# Editing a helical minibinder against a DUF4154 protein

The target is a DUF4154 domain-containing protein from Bacteroidota, and the sequence used here may be just one domain of it.

Target sequence: MKMFKALAVAALLISGSTYAQERSVEEVYSMMVFNFTKYVQWPDHAGSGEFVIGVVGNADIYNTLNGWYGGKPRGTKTYVIKKFANASEVTDCHVLFIDKSKSSEFEAANNKVKGKGTLVITDKNGLGEKGSGINFKMVDNKLKFELNQKAIEASNLKVSGALSSMAILI

The binding site runs from the target's N-terminal stretch across neighboring helices, strands and loops, mixing hydrophobic and charged side chains. The binder has 83 residues and three helices.

Starting binder: SSEDEEELEELEAELIELLEEYDEAIESGDEEKAEEVKMKIYEVIWRIIIVMVNLIVAGSKEWQPKISRLIDFILPTFPALEQ

The predicted pose of the binder on its target:
Amino acid sequence: MKMFKALAVAALLISGSTYAQERSVEEVYSMMVFNFTKYVQWPDHAGSGEFVIGVVGNADIYNTLNGWYGGKPRGTKTYVIKKFANASEVTDCHVLFIDKSKSSEFEAANNKVKGKGTLVITDKNGLGEKGSGINFKMVDNKLKFELNQKAIEASNLKVSGALSSMAILI
Amino acid sequence: SSEDEEELEELEAELIELLEEYDEAIESGDEEKAEEVKMKIYEVIWRIIIVMVNLIVAGSKEWQPKISRLIDFILPTFPALEQ
Repeated sequence: MKMFKALAVAALLISGSTYAQERSVEEVYSMMVFNFTKYVQWPDHAGSGEFVIGVVGNADIYNTLNGWYGGKPRGTKTYVIKKFANASEVTDCHVLFIDKSKSSEFEAANNKVKGKGTLVITDKNGLGEKGSGINFKMVDNKLKFELNQKAIEASNLKVSGALSSMAILI
Repeated sequence: SSEDEEELEELEAELIELLEEYDEAIESGDEEKAEEVKMKIYEVIWRIIIVMVNLIVAGSKEWQPKISRLIDFILPTFPALEQ
């Protein structure tokens, strides 16, 4: 049961003379999207089935999430990652991440999941005010996020105090 | 920047300490402590992610090896914590 000590030591020791691999913000966004799910409780959290994370318009975020988390357990549920090319392909999901490149389709995508227990996550100034539950933004070159309390409540989602304390509340 | 570098190192050290605490709580069967420590781990990971984003956006190449190793460490840690 000392799994994490071995992982931590291995991570620190492996790095000797290997070449650095460039990383993109998309891979880090994948980790943020997944981490948000730890602070949010869905109306169907006790049931079995699929916990669906939908990604609109970003193959790299989809591939990262699906590669690490697809098929993994979430309590009595199983993570399923879905890729949507655009808003018209959106189906019901627990999380809907809308890539910045698809921000013009926000209203269409949001309308498909509005009120259905979906956490909508976006990355474009103004979309928090327009009803996205979580919206990433840069403030003075630091990454922050907006939390739209009305949208969260309208979707019957519960957000921990820890997440709220880190957010820009709108 | 050197401030972001220092912050990232401090957060990495804190993450290692919390992972050790988590292992100890699991070994002792203290489920309440394990859950408490797990939530602290998620908070530290969040802070690490923010610093990494800031370094990537700033185009800092000197931190790419550390960033890559942290990403490779963090990604499997999430499913392991849910076991």

All structures and binding effects here are computed, and none is measured. Each step edits the reference, meaning the best design so far, and is compared with it. Edits always name binder residues.

## A80K

What happens when A80K puts a long, charged side chain on helix 3?

Predicted affinity is about unchanged, so the starting design remains the reference. The alanine rests against the target's F4. Lysine keeps that contact and also reaches the target's M3, with no evident benefit.

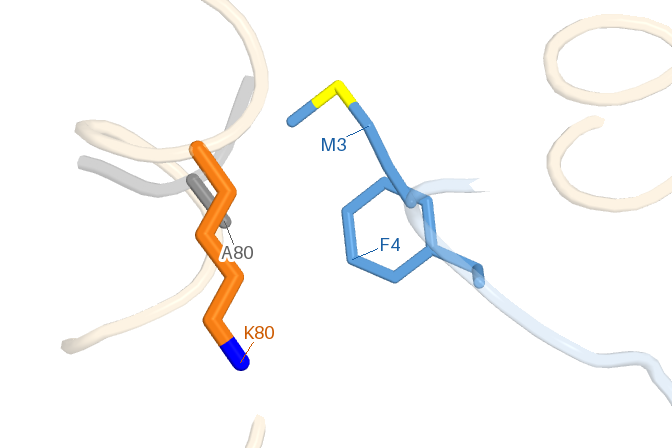
A80K beside the target's M3 and F4, with the old side chain in gray, the new one in orange and target residues in blue. The close-ups each come from a single predicted structure, whose polar contacts are dashed; the discussion ignores those that don't recur across predictions.

## W46L

How does helix 2 respond when W46L trades tryptophan for leucine?

The edit outperforms the reference in silico and is carried forward. Tryptophan lies against the target's M32, N35, F36, F145 and M166, a mostly hydrophobic patch. Leucine touches Y39 in place of F145 and keeps the rest. A smaller, more flexible side chain may settle into this patch more easily than a rigid double ring.

On helix 3, S68 gains a backbone hydrogen bond with the target's R23, while P65 and I67 lose touch with the target's A20 and R23, respectively.

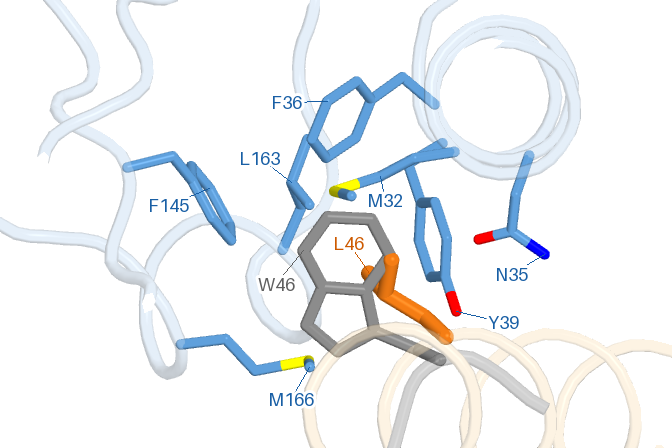
W46L among the target's M32, N35, F36, Y39, F145, L163 and M166.

## I49N

What does the polar substitution I49N do one turn farther along?

It is expected to enhance affinity greatly, and this design becomes the reference. Isoleucine contacts the target's M31 and M32, and asparagine adds V28. Nearby, the binder's M52, V53 and I67 pick up the target's V28, V25 and R23, respectively. The new backbone hydrogen bond at S68 disappears, as do contacts from the binder's P76 and P79 to the target's W68 and Y69.

Asparagine is a surprising fit among greasy neighbors, and it shows no hydrogen bond to the target. Removing a branched side chain may let helix 2 sit closer, but the contacts do not fully explain so large a gain.

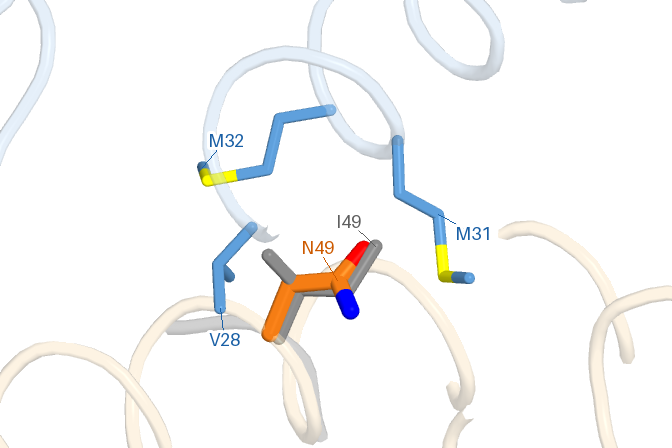
I49N next to the target's V28, M31 and M32.

## D23E/V51T/V57R

What comes of making D23E/V51T/V57R together?

The combination performs on a par with the reference in silico and is set aside. On helix 1, D23 touches the target's M1 and F4, whereas glutamate touches K2 and F4 and hydrogen-bonds to the backbone of M3 and F4. Neither valine nor threonine at position 51 has a lasting target contact. Arginine at 57 keeps valine's contact with the target's M138, reaches V25 and hydrogen-bonds to Y29.

The added bonds bring no net gain, perhaps because they only replace bonds to water. The edits could also be offsetting one another.

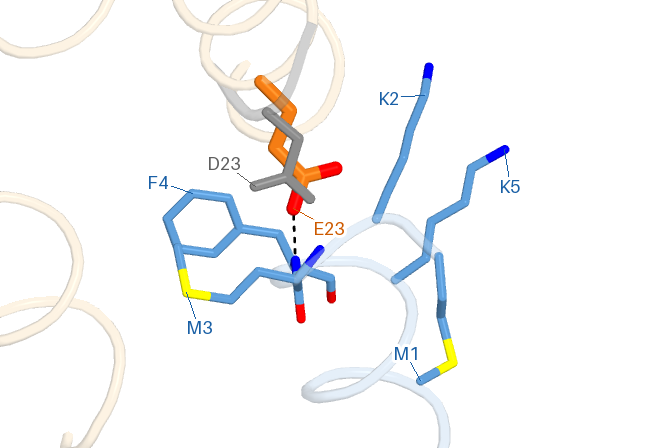
D23E beside the target's M1, K2, M3, F4 and K5.

## E43R

Does the charge reversal E43R matter?

No appreciable change in affinity is expected, and the reference stands. Both side chains lie against the target's M166, and the backbone hydrogen bond with the target's Y39 persists. Neither interaction needs a particular charge, which may explain the tolerance. A salt bridge also appears between the binder's E27 and the target's K2.

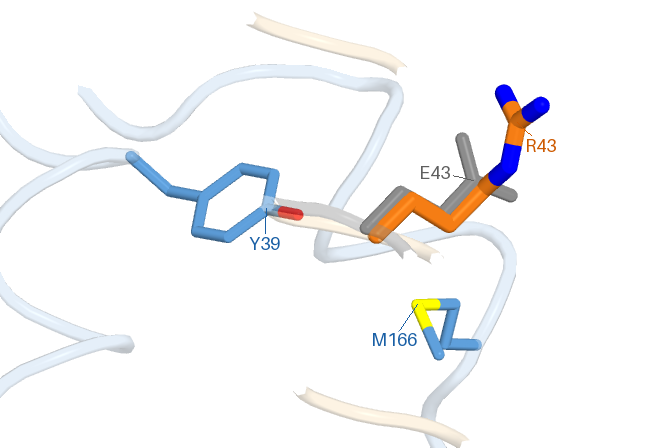
E43R with the target's Y39 and M166.

## L46Y/I71L/F73L

How does the design fare with L46Y/I71L/F73L?

It underperforms the reference by a wide margin in silico and is dropped. Tyrosine at 46 retains the target's F36, F145 and M166 but loses M32. Leucine at 71 retains the target's R23 and M31 but loses W68. At 73, leucine meets the same target residues as phenylalanine: L7, A8 and A11.

A bulky, polar-tipped ring may fit poorly at 46, which would agree with leucine's advantage over tryptophan. Still, no edit is isolated here, and either helix 3 change could be responsible.

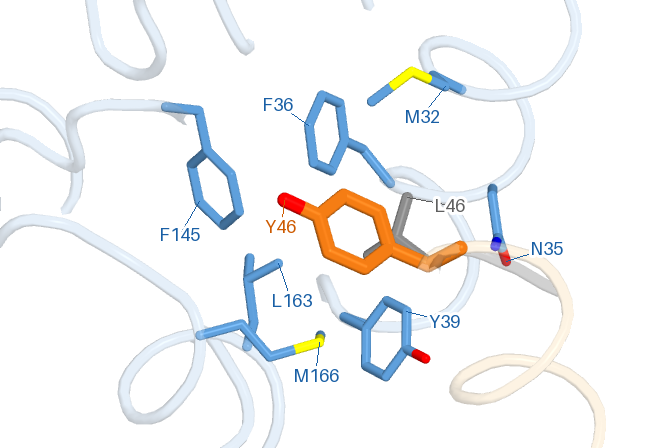
L46Y amid the target's M32, N35, F36, Y39, F145, L163 and M166.

## P76E

What follows when P76E replaces a proline in helix 3?

In silico, the design is level with the reference, which is retained. Neither residue holds a steady contact with the target, so the added charge has no obvious partner. Elsewhere, the binder's Y42 and F78 lose contact with the target's Y39 and N35, respectively, at no apparent cost.

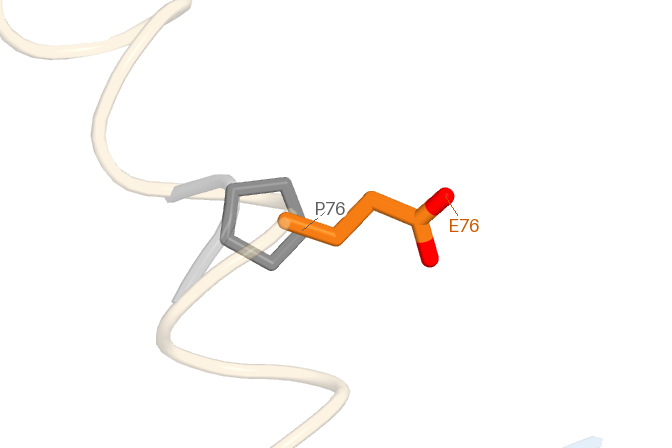
P76E, with no target residue near enough to be drawn.

## L19V

What is the effect of shortening a helix 1 side chain with L19V?

Expected affinity holds steady, and the edit is not kept. Leucine presses against the target's F4, while valine only grazes it. Other binder residues surround that ring and may make up for the looser fit.

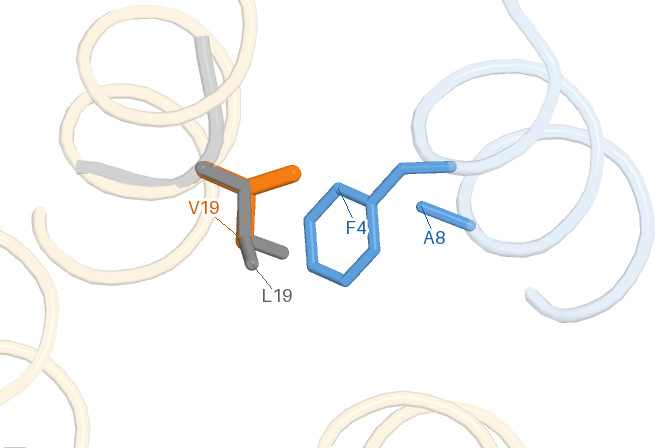
L19V near the target's F4 and A8.

## E27M

How does E27M play out beside the target's N-terminus?

The modelled outcome matches the reference, so nothing is carried forward. Glutamate touches the target's M1 and hydrogen-bonds to its backbone. Methionine cannot reproduce that bond and hardly reaches M1, while the binder's I16 gains the target's A8. Chain ends are often mobile, so a bond there may be worth little.

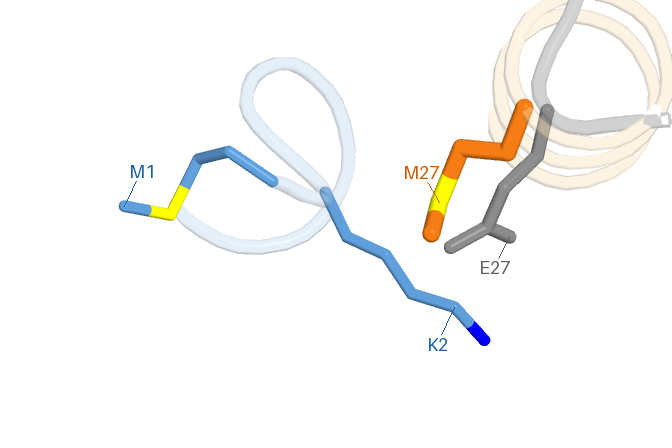
E27M beside the target's M1 and K2.

## E27I

And what about a branched side chain there, with E27I?

This version also ties with the reference in silico and is left behind. Isoleucine gives up the hydrogen bond but lies against the target's M1 and M3. With three different side chains performing alike, position 27 appears to contribute little.

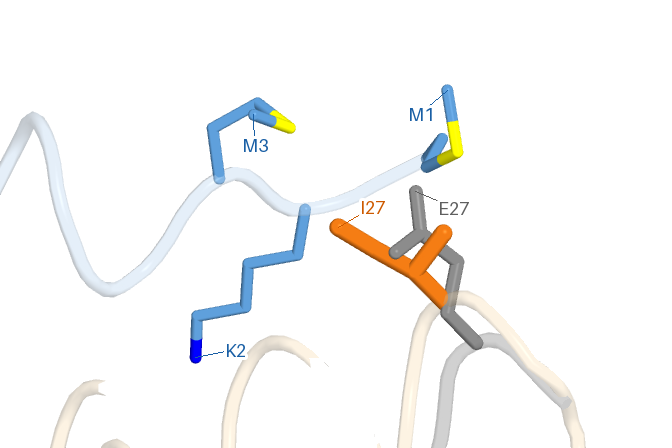
E27I with the target's M1, K2 and M3.

## D4M/L19F/I56A

Where does D4M/L19F/I56A leave the design?

The set is expected to reduce affinity sharply and is discarded. Methionine at 4 loses aspartate's salt bridge to the target's K142 and finds no stable partner. Phenylalanine at 19 still meets the target's F4. Alanine at 56 scarcely reaches the target's V25, which isoleucine covers.

The losses spread: the binder's N49 and V53 part from the target's V28 and V25, and S68 loses its hydrogen bond to the target's R23. Looser packing along helix 2 and the missing salt bridge are both plausible causes, but their shares cannot be separated from that of L19F.

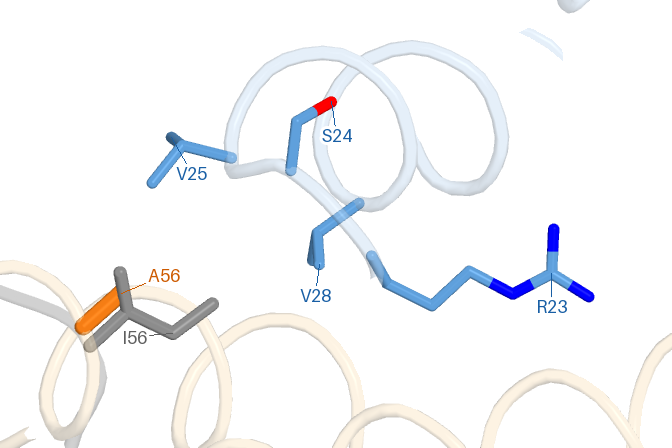
I56A facing the target's R23, S24, V25 and V28.

## L75V/P76E/F78E

What results from reworking helix 3 with L75V/P76E/F78E?

The trio outperforms the reference in silico and takes its place. Valine at 75 keeps the target's M31 and W68 but releases Y69. Position 76 still has no steady contact. Glutamate at 78 gives up phenylalanine's contacts with the target's M31 and Y69, stays against F34 and N35, and adds a hydrogen bond to N35. On helix 1, E12 now touches the target's L12, and E20 forms a salt bridge with the target's K5.

A carboxylate is a natural partner for an asparagine amide, so the new hydrogen bond may help. P76E is neutral alone, which points toward the other edits or the combination, without singling out either one.

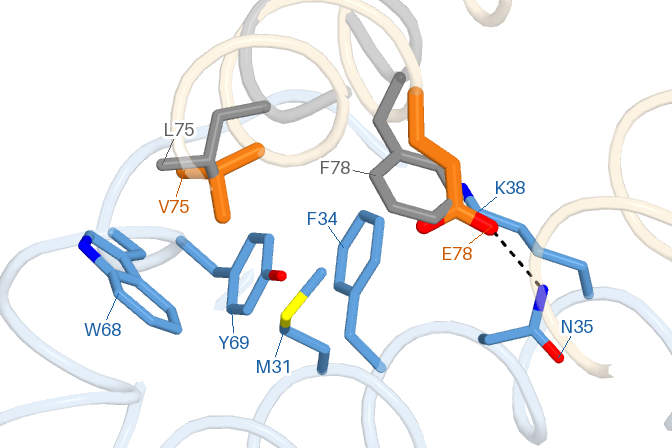
F78E and L75V against the target's M31, F34, N35, K38, W68 and Y69.

## E12D

Does the shorter acid in E12D make a difference?

Computed affinity stays much the same, and the reference is unchanged. Glutamate touches the target's L12, whereas aspartate touches L13. The binder's E20 loses its salt bridge to the target's K5, and a few packing contacts shift elsewhere, suggesting that this edge of the interface is adaptable.

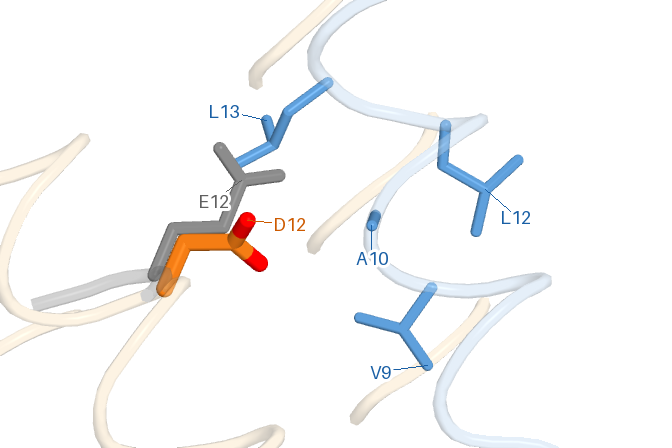
E12D near the target's V9, A10, L12 and L13.

## E20Q

What does removing a charge with E20Q do?

The design neither outperforms nor underperforms in silico, so glutamate stays. Glutamine loses the packing and salt bridge with the target's K5 and merely brushes A6. Binder contacts with the target's L7 and L12 also thin out. As with E12D, the bridge to K5 appears dispensable.

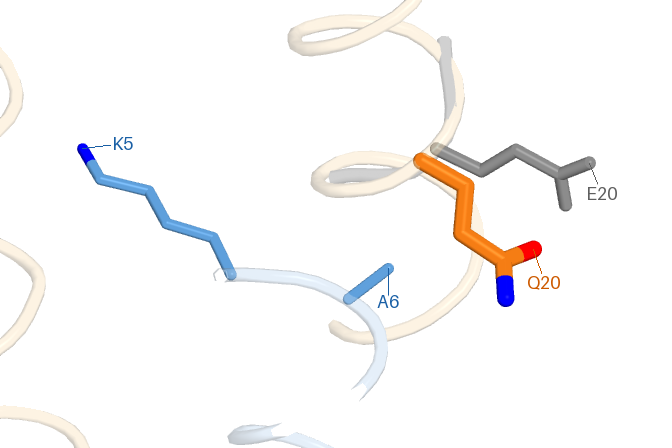
E20Q beside the target's K5 and A6.

## R69A

How does trimming an arginine with R69A turn out?

Affinity is predicted to be essentially the same, and the edit is not adopted. Arginine only skims the target's A11, L12 and S15, and alanine skims A11 and I14. There seems to be little interaction to lose.

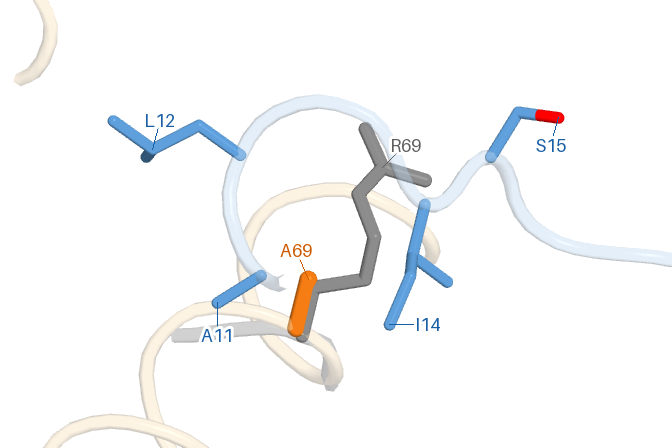
R69A near the target's A11, L12, I14 and S15.

## The resulting design

The best design carries W46L/I49N/L75V/P76E/F78E. It far outperforms the start in silico, and its interface is predicted with confidence.

Final binder: SSEDEEELEELEAELIELLEEYDEAIESGDEEKAEEVKMKIYEVILRINIVMVNLIVAGSKEWQPKISRLIDFIVETEPALEQ

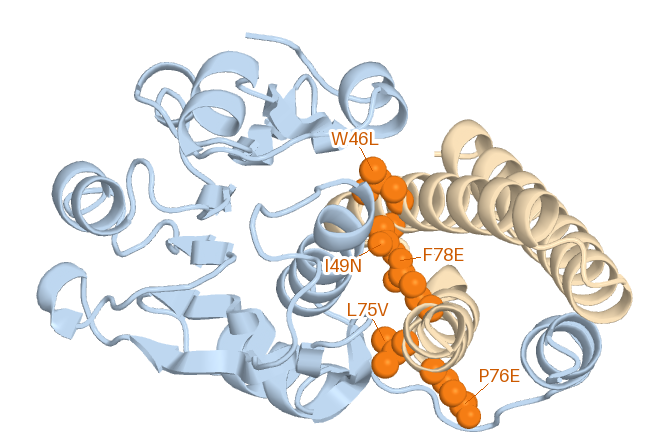
The whole final complex, with the target in pale blue, the binder in pale orange and side chains that differ from the start as orange spheres.

## What does this target want from a binder?

The predictions favor a helix 2 that fits closely along the target's V25, V28, M31, M32, F36 and M166. The clearest preferences are leucine over tryptophan at binder position 46 and asparagine over isoleucine at 49, with hydrophobic V53 and I56 continuing the contact.

On helix 3, the favored design sets I71 and V75 against the target's M31 and W68, and pairs E78 with the target's N35, although the edits at 75 and 78 are supported only as part of a group. The binder's S68 and D72 engage the target's R23, while its D4 bridges to the target's K142.

Binder positions 12, 20, 27, 43, 69, 76 and 80 tolerate the substitutions tried, and extra contacts with the target's N-terminus bring no predicted gain by themselves. The predictions argue against large rings at 46. They also suggest caution about changing I71 and F73, shrinking I56, enlarging L19 or removing the charge at D4, though the evidence for these comes only from combined edits.